# Nanobody mutations against a Pseudomonas colicin D domain-containing protein

Target sequence: VALSFCGRPVYVMLSSPLDSGIFTRKQLLKKYQSHADDFGFAGRNANNTTLAEFRDKILEHLGLPSTIEKGVYHRYQGSKVFYNPDTNIVVVIKEDGMFLSGWYLEPGSKQEKNYFENEVL

Starting nanobody binder, numbered sequentially along the chain: EVQLVESGGGLVQAGGSLRLFCAASGFTISDNNMAWLRQAPGKRREWVALIFVAGLKVYADSVKDRFTISRDNAKNTVSLQMNSLKPEDTAIYFCARLRGSTFDLWGQGTQVTVSS

Folding the sequences together gives this model.
Amino acid sequence: VALSFCGRPVYVMLSSPLDSGIFTRKQLLKKYQSHADDFGFAGRNANNTTLAEFRDKILEHLGLPSTIEKGVYHRYQGSKVFYNPDTNIVVVIKEDGMFLSGWYLEPGSKQEKNYFENEVL
Amino acid sequence: EVQLVESGGGLVQAGGSLRLFCAASGFTISDNNMAWLRQAPGKRREWVALIFVAGLKVYADSVKDRFTISRDNAKNTVSLQMNSLKPEDTAIYFCARLRGSTFDLWGQGTQVTVSS
């Protein structure tokens, strides 16, 4: 009999403190307030629940098969950009491995063109 | 049917090294976010290392610079190289698949014991 351990999924990331892994609550809050609408949170106030959901959307993005690591964010030397061509979402991770930000890369924008041409956000 | 099987655990002296392996069957490791977690006696299970499909590797602060997660697509395995081991690293180590925000598949675990 092949029993899975515990028999059910464990929501480690959903139940983890917001200050764990590549995230801090402070950075999640800061970027929720500026960019969470791009991840489907329009009209939803920031709180521990929505911040955890926002973190989970960032993790989902990083796990999509079509997401690629390409380029750097010009304001952060050594940063890594994780771009998904299906959603046009970018997520930026700092050189030290910590979550910096993420947003929808507006089609036709100067930033999108520079990113596609020069691999710099 | 999908499975994860860990191996490579054992007894090691503090300061030593150990490499854990996790073999997947029924799915392709490189198409999935994968993780190593651990559970010490009396403590909650905690993740220690993640490797994302896009190649990002992330470590818990307690193991940063000492542990390295890797995958071998040809062997369909993920591994955890553990260096500079401390007694505090004593735990059962689990390989898991992360789908969205959920660890939906787990191995049986492999015991790592670090003696002083």
């Amino acid at each position: 009999v092949a029993l899975s351990f515990c028999g059910r999924p464990v929501y480690v990331m959903l139940s983890s403190p917001l200050d764990s892994g590549i995230f801090t609550r402070k950075q999640l809050l800061k970027k929720y307030q500026s960019h969470a609408d791009d991840f489907g949170f329009a009209g939803r106030n920031a709180n521990n629940t929505t911040l955890a959901e926002f973190r989970d959307k960032i993790l989902e993005h990083l796990g999509l098969p079509s997401t690629i690591e390409k380029g750097v964010y010009h304001r952060y030397q050594g940063s890594k950009v994780f771009y998904n061509p299906d959603t046009n979402i970018v997520v930026v991770i700092k050189e030290d491995g910590m979550f910096l930000s993420g947003w929808y890369l507006e089609p036709g924008s100067k930033q999108e063109k520079n990113y596609f041409e020069n691999e710099v956000l | 049917e999908v499975q994860l099987v860990e191996s490579g655990g054992g007894l090691v002296q503090a300061g030593g090294s150990l490499r854990l392996f996790c073999a997947a069957s029924g799915f392709t490791i490189s198409d999935n976010n994968m993780a190593w977690l651990r559970q010490a006696p009396g403590k909650r299970r905690e993740w220690v290392a993640l490797i994302f499909v896009a190649g990002l590797k992330v470590y818990a602060d307690s193991v940063k610079d000492r542990f390295t997660i890797s995958r071998d697509n040809a062997k369909n395995t993920v591994s955890l190289q553990m260096n500079s081991l401390k007694p505090e690293d004593t735990a059962i180590y689990f390989c898991a698949r992360l789908r969205g925000s959920t660890f939906d598949l787990w191995g049986q675990g492999t015991q790592v014991t670090v003696s002083s």

All structures and outcomes here are computed predictions, with no laboratory measurement behind them.

Trial 1. Which label fits the binder mutations A54L and T102F together: beneficial, detrimental or neutral? Prediction: Strongly detrimental. In the starting binder, A54 in CDR2 rests against target T67 and F82, while T102 in CDR3 meets target P9. The variant cannot be placed reliably on the target. Both mutations add bulk, so crowding is plausible, but this trial cannot assign the loss to either. The starting binder remains the working design.

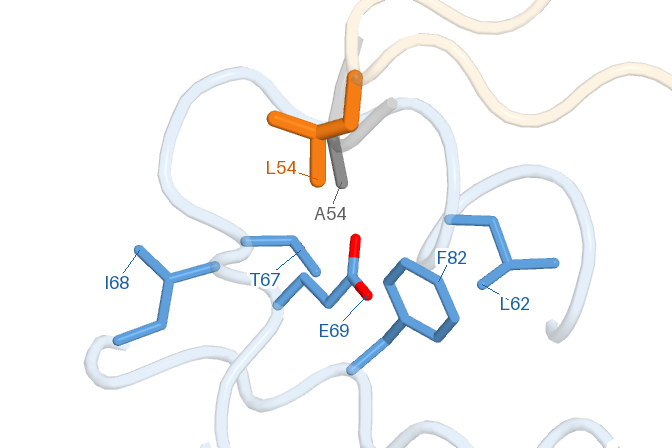
A54L near target L62, T67 and F82, with the old side chain gray, the new one orange and target residues blue. These views use one predicted model apiece and draw its polar contacts as dashes; the discussion ignores those that don't recur across predictions.

Trial 2. Is the F103I variant predicted to bind the target more strongly? Prediction: No, it appears comparable. Binder F103 in CDR3 lies against target V12, whereas isoleucine only grazes target V10 and V12, and the binder shifts position. The aromatic ring seems dispensable when another hydrophobic side chain replaces it. The working design keeps F103.

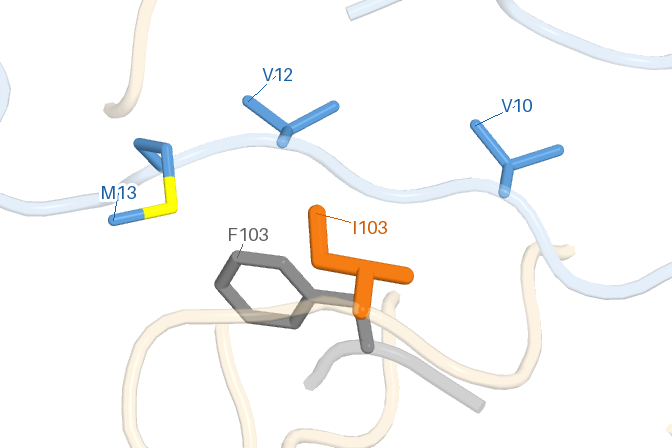
F103I beside target V10, V12 and M13.

Trial 3. Is L56W good news, bad news or neither for binding? Prediction: Very bad news. Binder L56 in CDR2 sits in a hydrophobic patch formed by target L62, F82 and I93. With tryptophan, no convincing complex emerges. Its rigid double ring may be too large for a space that suits leucine, and the mutation is dropped.

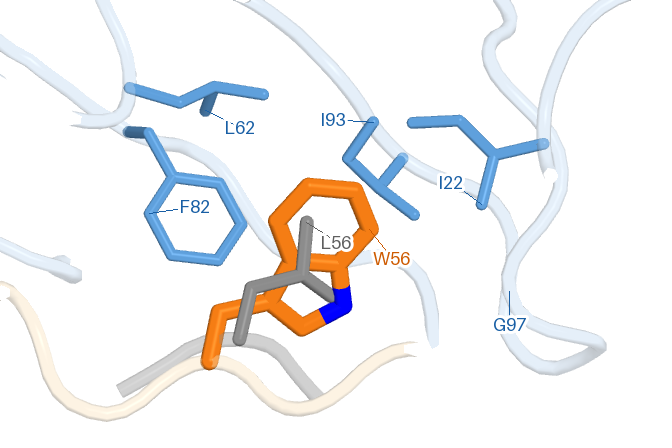
L56W among target I22, L62, F82 and I93.

Trial 4. How would binding shift if the binder took on S101D? Prediction: It would likely weaken sharply. Binder S101 in CDR3 touches target D56 and forms a hydrogen bond with it. The variant has no dependable placement, plausibly because aspartate removes a hydrogen bond donor and brings a negative charge up to another. Serine stays.

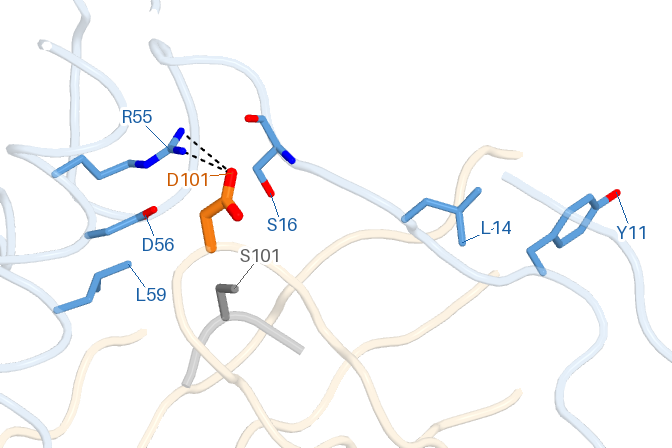
S101D with target S16, R55, D56 and L59.

Trial 5. What do F52Y and D104L together mean for target engagement? Prediction: Probably much weaker engagement. Binder F52 in CDR2 presses against target L59 and L62, while D104 in CDR3 only brushes target P9. The variant's contacts are too uncertain to describe. A hydroxyl forced against two leucines could be costly, but so could the changed CDR3 residue. Neither mutation is kept.

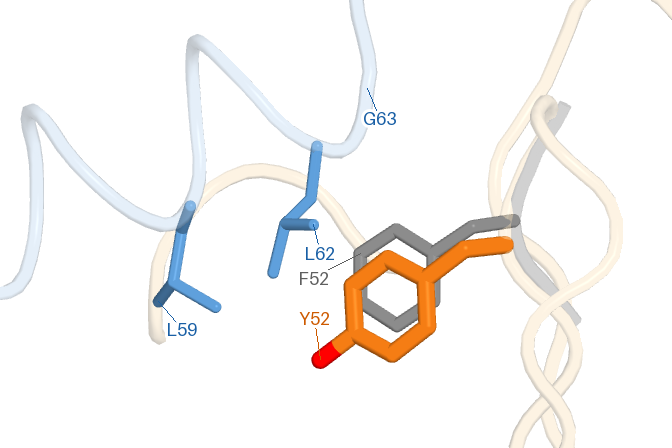
F52Y near target L59, L62 and G63.

Trial 6. Is the pair L98D and F103Y beneficial, detrimental or neutral? Prediction: Highly detrimental. In the binder's CDR3, L98 lightly touches target M13 and F103 leans on target V12. The variant finds no well-defined position. Both mutations put polar groups near nonpolar target side chains, which may explain the loss, though their separate effects are unknown. The working design is unchanged.

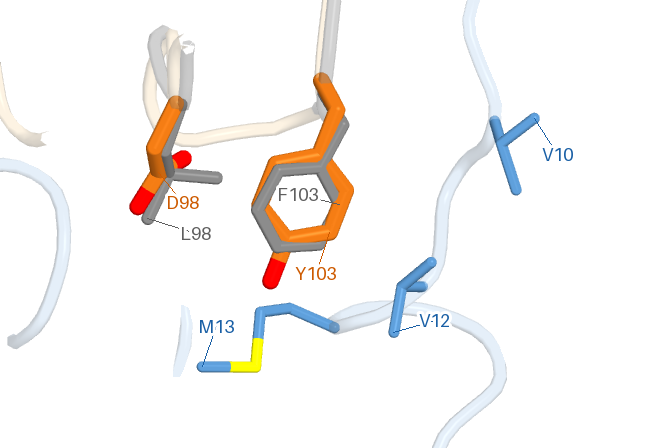
F103Y and L98D, overlaid on the earlier design's pose, near target V10, V12 and M13.

Trial 7. Is the L56N variant expected to bind more strongly? Prediction: No, it appears to bind far more weakly. The binder leucine's contacts with target L62, F82 and I93 give way to an uncertain arrangement. Asparagine is close to leucine in size but polar, suggesting that this patch needs hydrophobic character as well as a suitable fit. Leucine is retained.

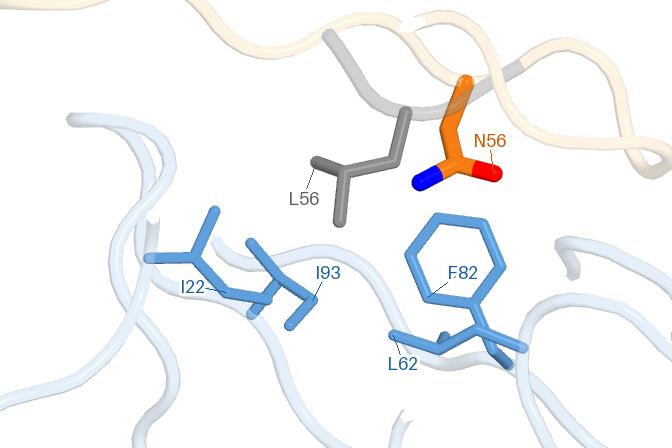
L56N beside target I22, L62, F82 and I93.

Trial 8. What kind of news is F52I for binding? Prediction: Very bad news. Binder F52 lies on target L59 and L62, and with isoleucine there the complex cannot be modelled with confidence. Hydrophobicity alone seems insufficient, and the reach and flat face of the ring may matter. The tyrosine in trial 5 keeps a ring, but adds a hydroxyl and comes with a second mutation. F52 stays.

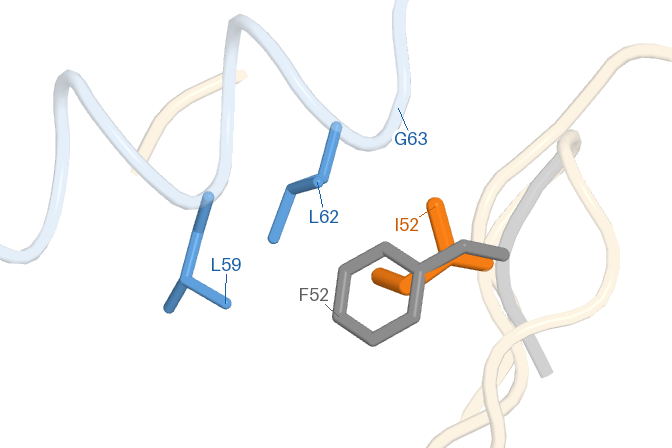
F52I with target L59, L62 and G63.

Trial 9. How would binding shift with A54L alone? Prediction: It would likely weaken greatly. The methyl group of binder A54 fits against target T67 and F82, whereas the leucine variant has no reliable placement. There is probably little spare room here. A54L is enough to produce a loss like that in trial 1, which leaves the effect of T102F unknown. Alanine is kept.

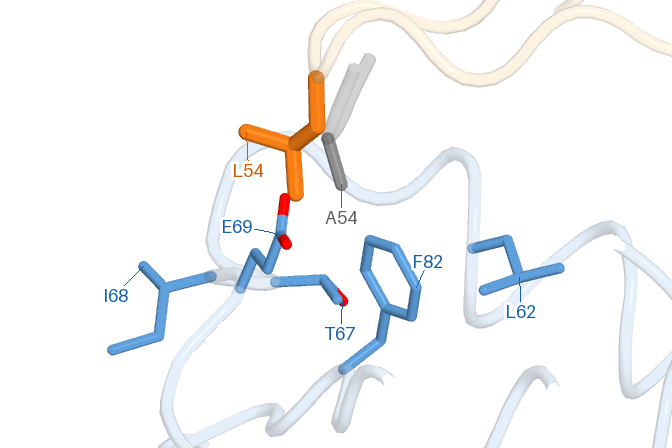
A54L alongside target L62, T67, I68, E69 and F82.

Trial 10. What is the consequence of L56Y for target engagement? Prediction: Probably far weaker engagement. No trustworthy interface replaces the one in which binder L56 meets target L62, F82 and I93. Tyrosine adds both bulk and a polar group. Taken with tryptophan and asparagine, it points to a site suited to a medium-sized nonpolar side chain. The working design keeps L56.

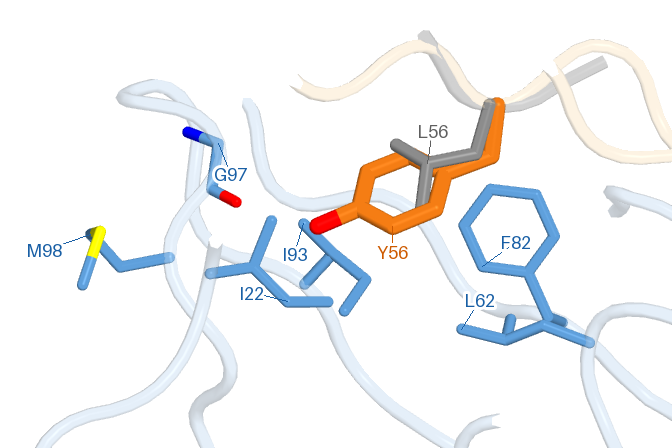
L56Y, overlaid on the earlier design's pose, among target I22, L62, F82 and I93.

Trial 11. Which label fits L50P with V58T: beneficial, detrimental or neutral? Prediction: Beneficial. In the binder's CDR2, L50 skims target M13, and its proline replacement skims target I22. Binder V58 contacts target G21 and I22, while T58 contacts I22 and G97. The binder shifts, so that its N33 hydrogen bonds to the backbone of target L59, its F52 reaches target I22 and its A54 meets target L62. Binder W106 loses its contact with target V12. Proline may reshape the base of CDR2, and threonine offers a hydroxyl in a valine-like shape, but neither can be credited alone. Both enter the working design.

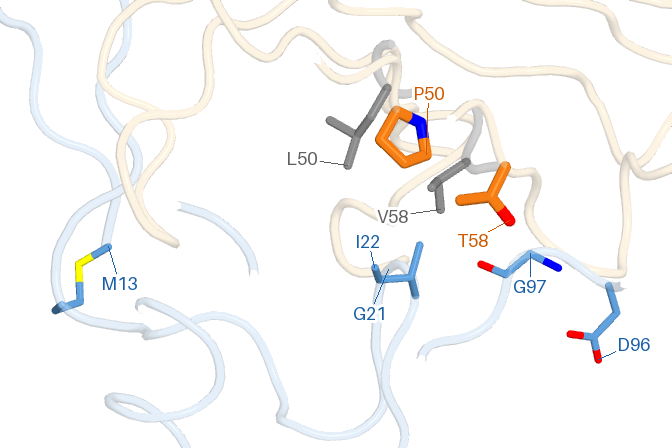
V58T and L50P near target M13, G21, I22 and G97.

Trial 12. Is the new working design predicted to bind more strongly with S101D? Prediction: No, it appears to bind much more weakly. Binder S101 now rests on target R55 and hydrogen bonds to target D56 through both its side chain and its backbone. Aspartate again leaves the complex ill-defined. The positive charge of target R55 apparently cannot offset placing two acidic groups together. Serine remains.

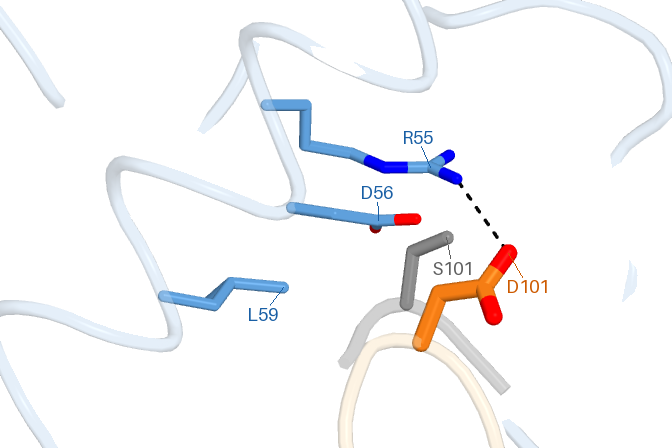
S101D beside target R55, D56 and L59.

Trial 13. Would V53W be good news, bad news or neither for binding? Prediction: Very bad news. Binder V53 in CDR2 sits against target G63, and the tryptophan variant has no credible docked position. Contact with glycine means a close approach to the target backbone, so a large ring may push the surfaces apart. The mutation is set aside.

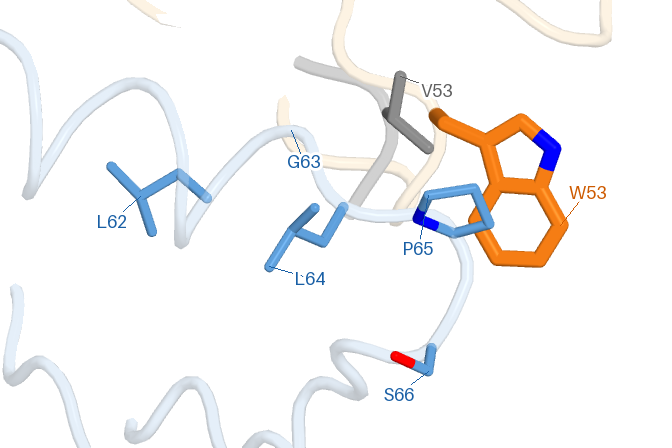
V53W near target L62, G63, L64 and P65.

Trial 14. How would binding shift if the binder took on L98M? Prediction: It would probably strengthen. In the working design, L98 in CDR3 is seated against target L59, which methionine touches only lightly. Elsewhere, binder framework residue W47 gains a hydrogen bond to target S16. The local contacts do not explain the gain, although a flexible nonpolar side chain might let its neighbours settle. L98M is carried forward.

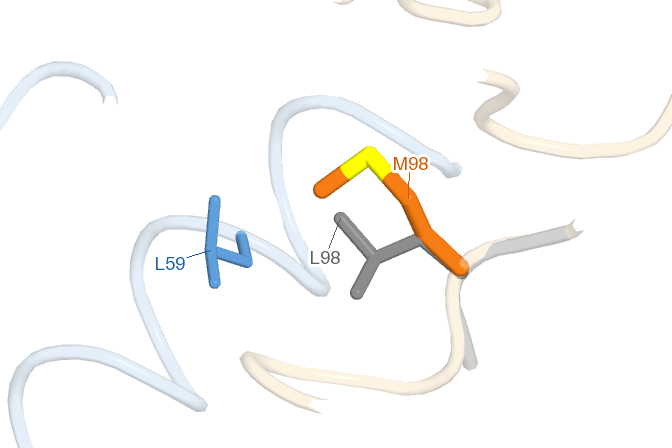
L98M next to target L59.

Trial 15. What does G100L mean for target engagement? Prediction: Probably stronger engagement. Binder G100 in CDR3 makes only glancing contact with target D56 and L59, while leucine lies against D56 and E60 on the target helix. Though acidic, these residues have methylene groups that leucine can cover. That packing seems to outweigh three lost hydrogen bonds: binder N33 to the target L59 backbone, binder W47 to target S16, and the binder S101 backbone to target D56. G100L joins the working design.

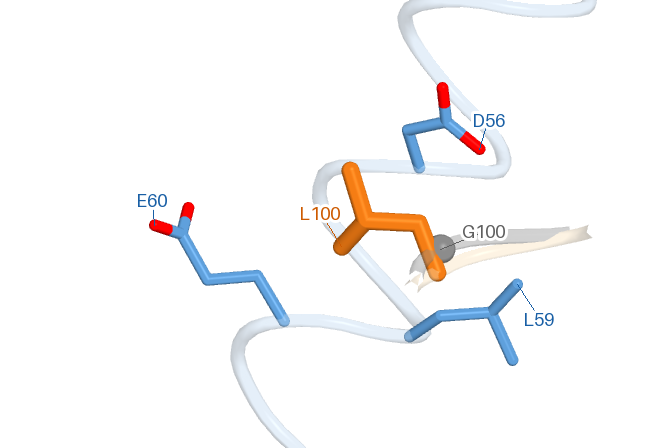
G100L with target D56, L59 and E60.

Trial 16. Is I29V with T102E beneficial, detrimental or neutral? Prediction: Neutral. Binder position 29 in CDR1 has no consistent target contact as either isoleucine or valine. Binder T102 in CDR3 rests on target M13, whereas glutamate finds no lasting partner. That contact therefore seems to matter little, unless the two mutations offset each other. Neither is adopted.

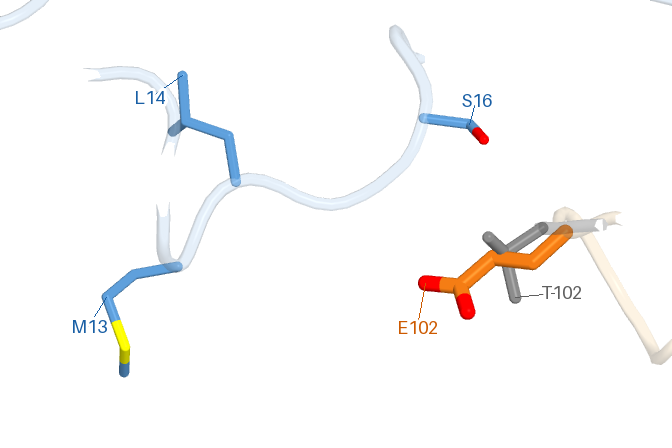
T102E near target M13, L14 and S16.

The best design carries L50P, V58T, L98M and G100L. Its interface is modelled with confidence, and it is predicted to bind far better than the starting binder.

Final sequence: EVQLVESGGGLVQAGGSLRLFCAASGFTISDNNMAWLRQAPGKRREWVAPIFVAGLKTYADSVKDRFTISRDNAKNTVSLQMNSLKPEDTAIYFCARMRLSTFDLWGQGTQVTVSS

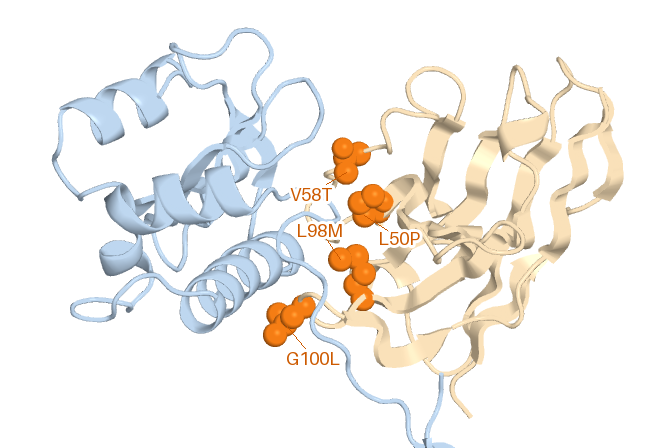
The whole final complex, with the target pale blue, the binder pale orange and side chains that differ from the start as orange spheres.

Against this target, the predictions favor a closely fitted, mostly nonpolar CDR2. Binder F52 supplies an aromatic ring for target I22, L59 and L62, and binder L56 a medium-sized aliphatic side chain for target F82 and I93. Compact residues suit the positions between them: V53 against target G63, and A54 against target L62, T67 and F82, with a hydrogen bond between the A54 and L62 backbones. Binder T58, favored together with P50, contacts target I22 and hydrogen bonds to the backbone of target G97.

In the binder's CDR3, the predictions favor methionine at 98, leucine at 100 to cover target D56 and E60, and a small, uncharged serine at 101 to hydrogen bond with target R55 and D56. Binder positions 29, 102 and 103 appear to tolerate some change. The changes predicted to be worth avoiding are added bulk at 53 or 54, isoleucine in place of the ring at 52, aromatic or polar side chains at 56, and a negative charge at 101.